Nanobody mutants against a Bacillales acyl-CoA thioesterase

The target is an acyl-CoA thioesterase from Bacillales: MAYSETTIEVRYAETDQMGVVYHANYLAWLEIGRKNFMDDLHLSYYEMEQEGYFMPVLDVSLHYVSPLRYGQNAVVRTWLKGYDGIRTIYGYEVRIEKTGHIALIGETKHACVRKDNFKPVAMRRVLKKWDNKYQELIKAGSEG

The starting nanobody, numbered sequentially rather than by an antibody scheme: EVQLVESGGGLVQAGGSLRLSCVASGITSLGLIMAWYRQPPGNERDWVATILGGRTGYADSVKGRFTVSRDNAKNTLYLQMNSLEPEDTATYYCWDADLEIWGQGTLVTVSS

Folding the sequences together gives this model.
């Protein structure tokens, strides 16, 4: 299964009073991972928006396994978990770089809308470049 | 079980008004993107309106006449339909983008 990895240095400002990364800051890391995943596929949100579409996040699910702390690096692994031509689901795994322990398992769900009126649209109909690539990834993942 | 149930349809004279409701059950909240569609007799389902958080969008054929809104405390999506025309005759469906589910529909008949 194709995935992208992004290494993030934990910043002091991202930690909370308990000495661990504040739970909401993981969402920004997942976004970075998602962007890099698309970059690796030669896809971009900028191009999508120039074609007249937005890709809002409908749902986020996070499971916190182990804390990350200042002084550590996080590795964000991102992949396409699900795609049916209408909804896109990304999977995420955040690991502590040095130990390899899982810090977080996550999922985000997305749909596509027109920018001008928010009409829901199927990516398979309006964004052929994305559809072709994501269909390939899902078929490769289901074989494995 | 998660369900969407539309209501408020009926027979109305041209120029009249109706308010449709779509009540969600089995979930704690409506999805970020909710939409109304309609299926005229013998035709395909057409998009009518979307609510995305606090923003709304409308098909050209209904702009200025229809208003979509939501009440999150009641898990209810509304469609206010004013200045109804015979061409608005259809079964109206609500749709939740996150769950990808449809309601059973409510029939609106606009007589000339």
């Amino acid at each position: 299964m194709a995935y992208s990895e992004t290494t993030i240095e934990v910043r002091y400002a991202e930690t909370d009073q308990m000495g661990v990364v504040y739970h909401a800051n993981y969402l920004a890391w997942l976004e970075i991972g998602r962007k890099n995943f698309m970059d690796d596929l030669h896809l971009s949100y900028y191009e999508m928006e120039q074609e007249g579409y937005f890709m809002p996040v409908l749902d986020v699910s996070l499971h916190y396994v182990s804390p990350l702390r200042y002084g550590q690096n996080a590795v964000v692994r991102t992949w396409l978990k699900g795609y049916d031509g209408i909804r896109t689901i990304y999977g995420y795994e955040v690991r502590i770089e040095k130990t390899g322990h899982i810090a977080l398992i996550g999922e985000t769900k997305h749909a596509c809308v027109r920018k001008d009126n928010f009409k829901p649209v199927a990516m398979r109909r309006v964004l052929k470049k994305w559809d072709n690539k994501y269909q390939e990834l899902i078929k490769a993942g289901s074989e494995g | 079980e998660v369900q969407l149930v539309e209501s408020g349809g009926g027979l109305v004279q041209a120029g009249g008004s109706l308010r449709l409701s779509c009540v969600a059950s089995g979930i704690t909240s409506l999805g970020l993107i909710m939409a109304w569609y309609r299926q005229p007799p013998g035709n395909e389902r057409d998009w009518v309106a979307t609510i995305l958080g606090g923003r709304t969008g409308y098909a050209d054929s209904v702009k200025g006449r229809f208003t979509v809104s939501r009440d999150n405390a009641k898990n209810t999506l509304y469609l206010q339909m004013n200045s109804l025309e015979p061409e608005d005759t259809a079964t109206y469906y609500c749709w939740d983008a996150d769950l990808e589910i449809w309601g059973q529909g409510t029939l609106v008949t606009v007589s000339s």

All structures and outcomes here are computed predictions, untested by experiment.

The first mutant is Arg55Leu/Gly57Lys/Asp98Leu/Leu99Gln, and all told it is predicted to bind more weakly than the starting design. In CDR3, Leu98 removes a negative charge near target Asp59 and meets target Leu58, Asp59 and Lys109. In CDR2, Lys57 settles against target Asn117 and Phe118, but framework Trp47 loses target Pro120. No single swap can be blamed.

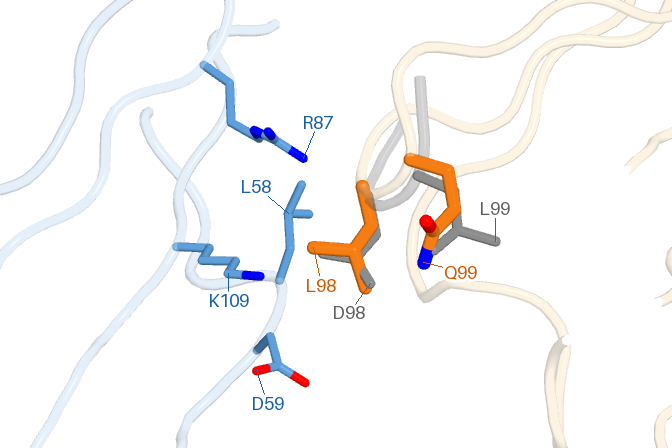
Asp98Leu/Leu99Gln, with old side chains in gray, new ones in orange, and target Leu58, Asp59, Arg87 and Lys109 in blue. Dashes in these pictures mark polar contacts in a single prediction; the text goes by what most predictions agree on, which may be fewer bonds.

For the binder carrying Thr56Val, predicted association is disfavored relative to the starting design. This CDR2 threonine only grazes target Phe118, and valine makes no lasting contact. So small a change does little to explain the loss.

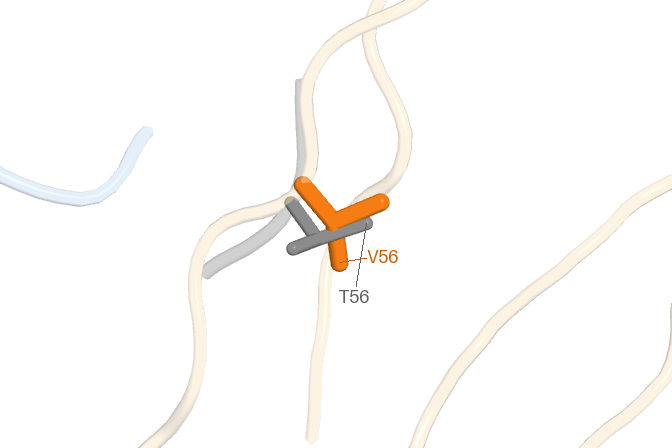
Thr56Val, with no target residue near enough to draw.

The binder with Asp98Trp is predicted to outbind the starting design, and becomes the best design so far. Aspartate sits near the like charge of target Asp59. Tryptophan keeps the backbone hydrogen bond to target Arg87 and lies against target Leu58, Arg87, Ile89 and Lys109. The gain probably comes from relieving repulsion and covering nonpolar surface, which the long stems of arginine and lysine also offer.

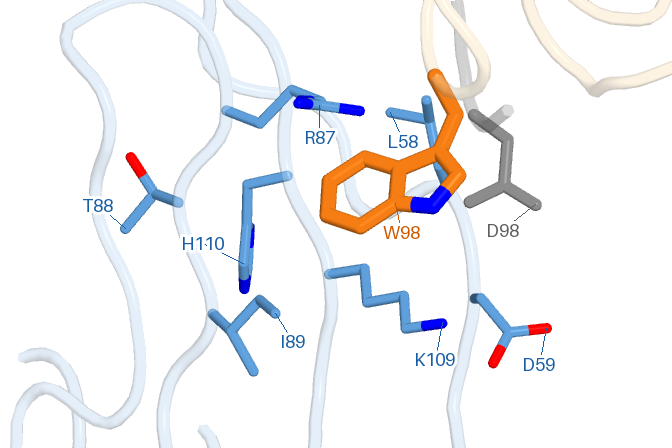
Asp98Trp among target Leu58, Asp59, Arg87, Ile89 and Lys109.

Overall, the Leu32Met/Trp98Asp/Leu99Tyr/Glu100Gln mutant is modelled as binding no differently from the best design so far. Asp98 gives up the ring contacts and again faces target Asp59. Gln100 loses a salt bridge to target Arg87, but replaces a like-charge approach to target Asp84 with a hydrogen bond. Gains and losses may cancel, and the mutant is set aside.

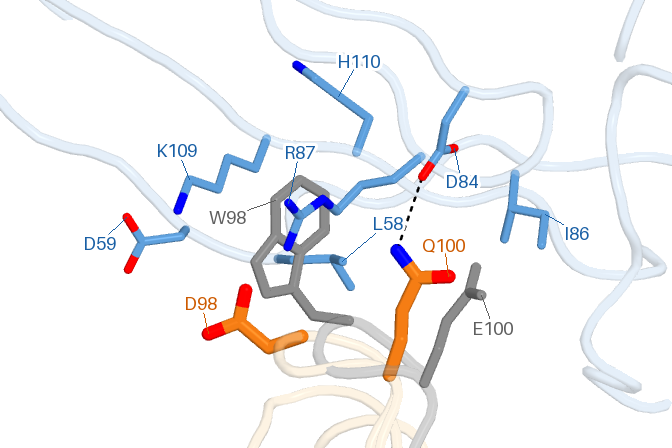
Trp98Asp/Glu100Gln near target Leu58, Asp59, Asp84, Ile86 and Arg87.

With Ile33Phe, computed association is on par with the best design so far. This CDR1 isoleucine touches target Leu58, while the larger ring also reaches target Ala111, Val113 and Pro120. However, binder Trp98 loses target Leu58 and binder Glu100 loses its salt bridge, perhaps offsetting the added contact. Ile33 stays.

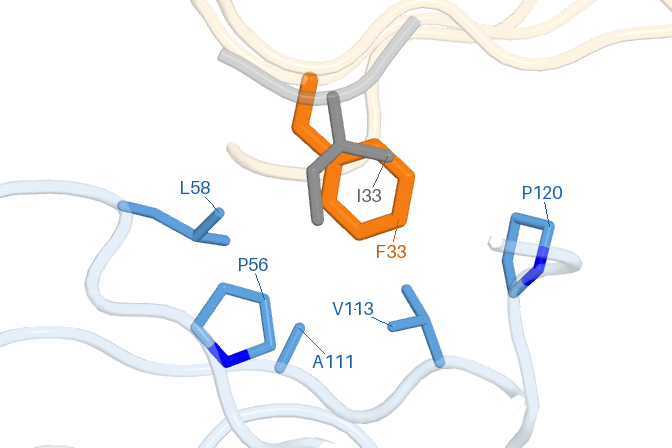
Ile33Phe with target Pro56, Leu58, Ala111, Val113 and Pro120.

The Leu32Val/Ala35Val/Leu52Asn/Tyr58Ala mutant is predicted to underperform the best design so far by a wide margin. Beforehand, binder Leu32 rests on target Leu58 and binder Leu52 on target Phe118, while the other two positions hardly meet the target. The mutant cannot be placed reliably, so there are no new contacts to explain the drop.

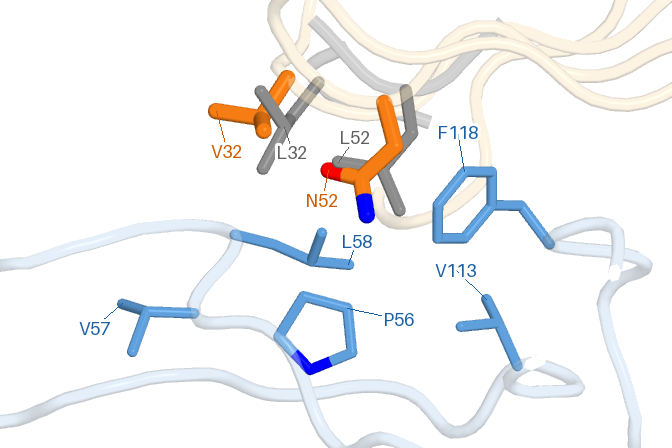
Leu32Val/Leu52Asn with target Pro56, Val57, Leu58, Val113 and Phe118.

On balance, the Glu100Gln mutant is expected to bind more strongly, and the swap is carried forward alongside Trp98. Glutamate forms a salt bridge with target Arg87 but also lies near acidic target Asp84. Glutamine, similar in size but neutral, keeps contact with target Ile86 and Arg87. Removing the repulsion seems to be worth more than the salt bridge.

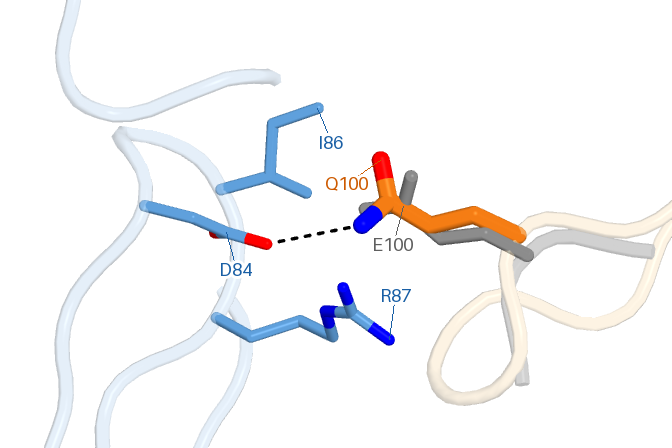
Glu100Gln beside target Asp84, Ile86 and Arg87.

When Ile33Phe is tried with Gln100 in place, predicted association is again level with the best design so far. Isoleucine now touches target Leu58 and Val113, and phenylalanine adds target Ala111 and Pro120. Binder Leu52 comes away from target Phe118, which suggests another trade of contacts, and the swap is not kept.

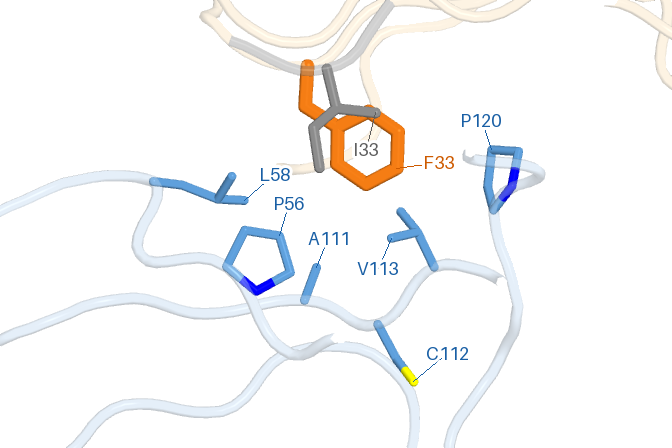
Ile33Phe with target Leu58, Ala111, Cys112, Val113 and Pro120.

The binder with Leu32Ile matches the best design so far in predicted binding and does not replace it. Both isomers rest against target Leu58, so this CDR1 contact appears indifferent to where the side chain branches.

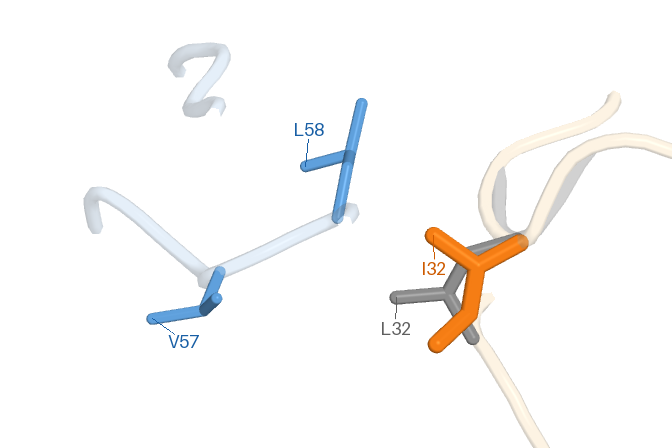
Leu32Ile beside target Val57 and Leu58.

All told, the Leu52Ile mutant is computed to bind no differently. Isoleucine keeps this CDR2 position against target Phe118 and adds target Val113. Either hydrophobic side chain seems to suit the patch, and Leu52 stays.

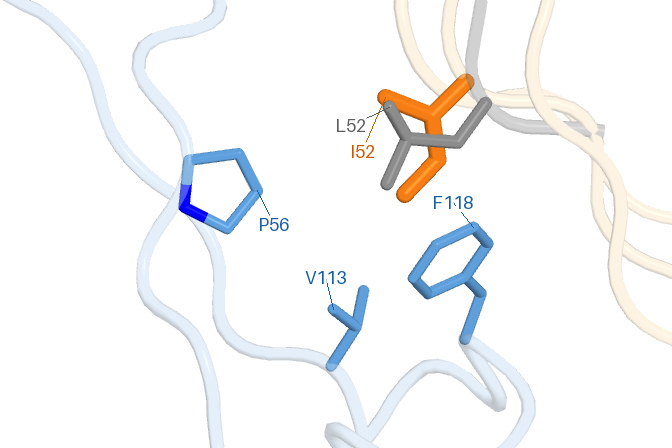
Leu52Ile near target Pro56, Val113 and Phe118.

For the binder carrying Thr50Asn, predicted association is strongly disfavored relative to the best design so far. This CDR2 threonine both lies against target Phe118 and hydrogen bonds to its backbone. Asparagine keeps the bond but leans on target Pro120 instead. Binder Trp47, Leu52 and Gln100 lose target Pro120, Phe118 and Arg87, respectively. Threonine's compact shape apparently matters beyond its hydrogen bond.

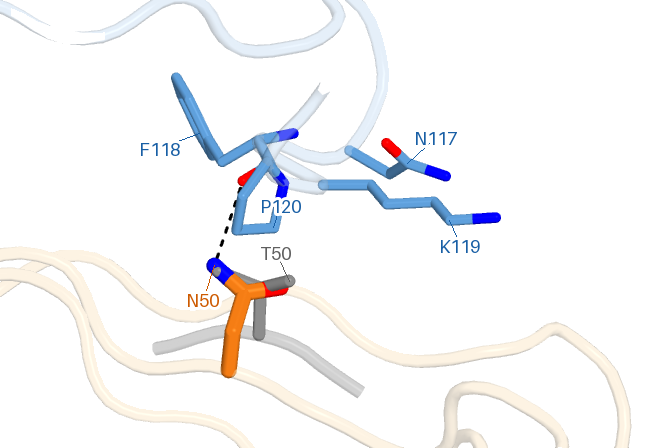
Thr50Asn with target Asn117, Phe118, Lys119 and Pro120.

The binder with Trp98Thr is predicted to underperform the best design so far. Threonine retains target Leu58 and the backbone bond to target Arg87, but not the ring's packing against target Arg87, Ile89 and Lys109. Binder Gln100 also loses target Ile86. Since threonine is neutral too, tryptophan likely does more than remove a charge.

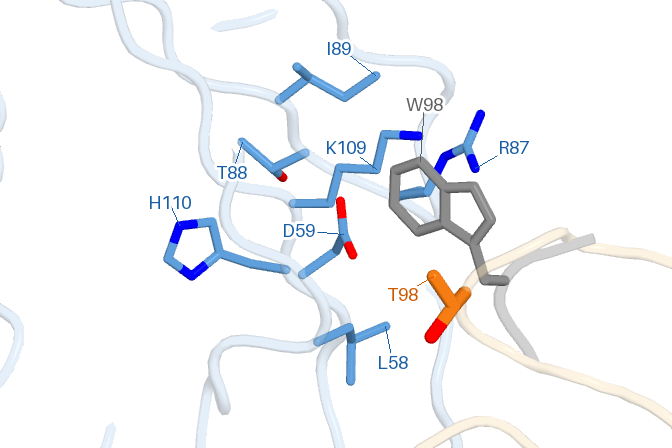
Trp98Thr among target Leu58, Arg87, Ile89 and Lys109.

Taken together, Leu32Asn/Arg55Tyr/Leu99Phe/Gln100Val gives much weaker predicted binding. Asn32 gains a hydrogen bond to the backbone of target Val57, and the other swapped positions keep their partners, so the contacts do not explain the loss. Placing a polar amide against target Leu58 could be costly, but no swap is isolated.

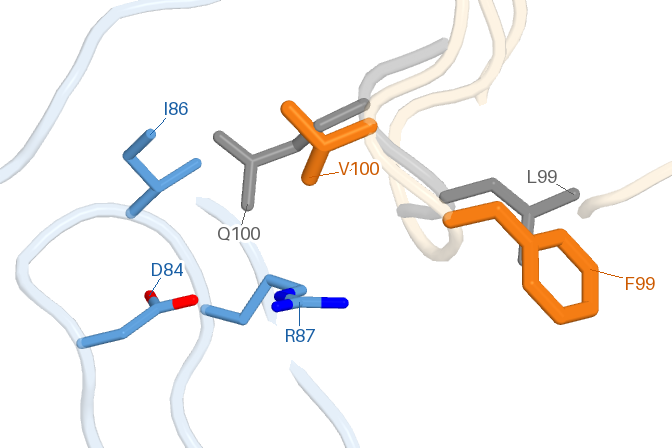
Leu99Phe/Gln100Val near target Asp84, Ile86 and Arg87.

For the binder carrying Leu32Ile/Ile33Phe/Leu52Ile/Ala97Leu, modelled association is favored over the best design so far, and all four swaps are kept. Ile32 stays on target Leu58, and Phe33 spans target Leu58, Ala111, Val113 and Pro120. In CDR3, Leu97 reaches target Ala111, where alanine has no stable contact. Ile52 only brushes the target, and binder Gln100 loses target Ile86. The first three swaps are each neutral alone, so the gain may come from Leu97 or from these nonpolar side chains fitting together.

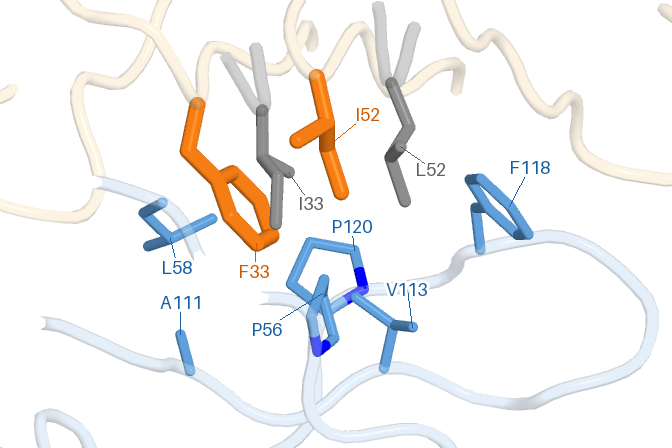
Ile33Phe/Leu52Ile with target Pro56, Leu58, Ala111, Val113, Phe118 and Pro120.

The binder with Ile52Gly falls short of the best design so far in predicted binding. Isoleucine skims target Pro56, Leu58, Val113 and Phe118, and glycine only the last. Binder Phe33 trades target Ala111 and Pro120 for Pro56, while binder Leu97 gains target Leu58 and Pro120. A side chain at 52 may help position its neighbors, and glycine may also loosen the loop.

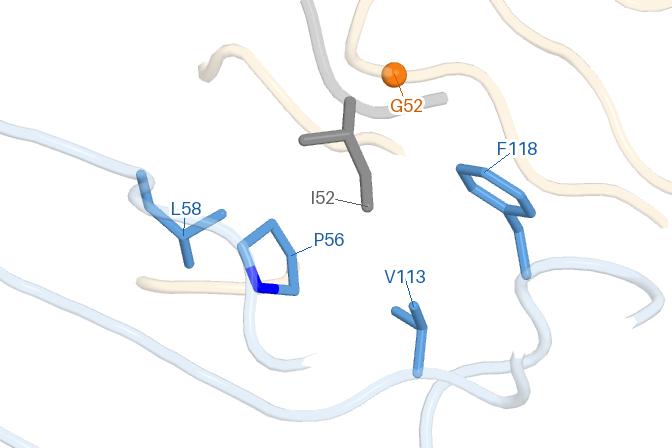
Ile52Gly near target Pro56, Leu58, Val113 and Phe118.

All told, the Phe33Tyr/Thr56Ile/Trp95Tyr/Leu99Val mutant is predicted to bind far more weakly. Both new tyrosines lose their predecessors' contact with target Pro120, and binder Leu97 shifts there from target Ala111. Positions 56 and 99 remain marginal. A hydroxyl at 33 may suit the nonpolar patch poorly, and the smaller ring at 95 may lack reach, but these effects cannot be separated.

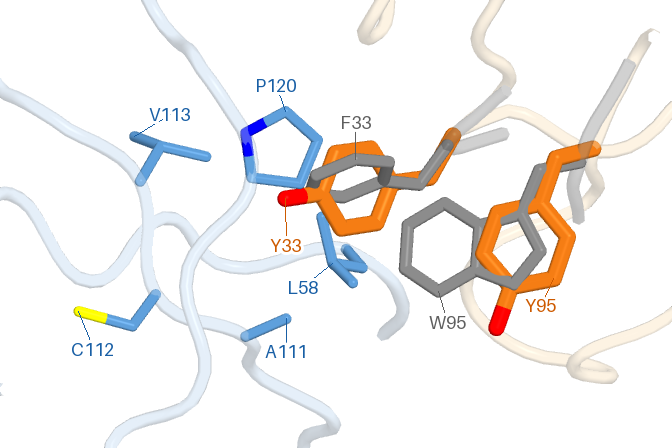
Phe33Tyr/Trp95Tyr with target Leu58, Ala111, Val113 and Pro120.

The best design overall carries Leu32Ile/Ile33Phe/Leu52Ile/Ala97Leu/Asp98Trp/Glu100Gln, has a confidently modelled interface, and is predicted to bind far better than the start: EVQLVESGGGLVQAGGSLRLSCVASGITSLGIFMAWYRQPPGNERDWVATIIGGRTGYADSVKGRFTVSRDNAKNTLYLQMNSLEPEDTATYYCWDLWLQIWGQGTLVTVSS

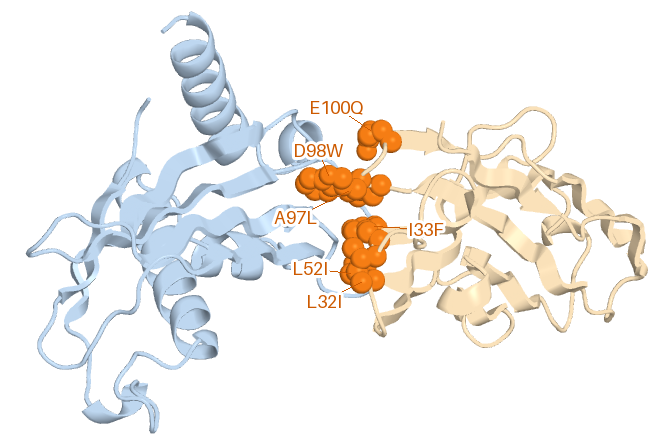
The final complex, with the target pale blue, the binder pale orange and side chains changed from the start as orange spheres.

The predictions favor a binder that covers this site with mostly nonpolar side chains. In CDR3 they favor a large aromatic at 98, against target Leu58, Arg87, Ile89 and Lys109, and neutral glutamine at 100. Around target Leu58, Ala111, Val113 and Pro120, they favor binder Ile32, Phe33, Ile52 and Leu97 as a set. The target loop from Asn117 to Pro120 is held by binder Trp47, Arg55 and Trp95, together with Thr50, which is small enough to fit while hydrogen bonding to the backbone.

Single swaps argue against acidic side chains at binder 98 and 100, which face target aspartates, and against threonine at 98, asparagine at 50, valine at 56 and glycine at 52. A polar residue at 32 and tyrosines at 33 and 95 are also suspect, though only on the evidence of combined mutants.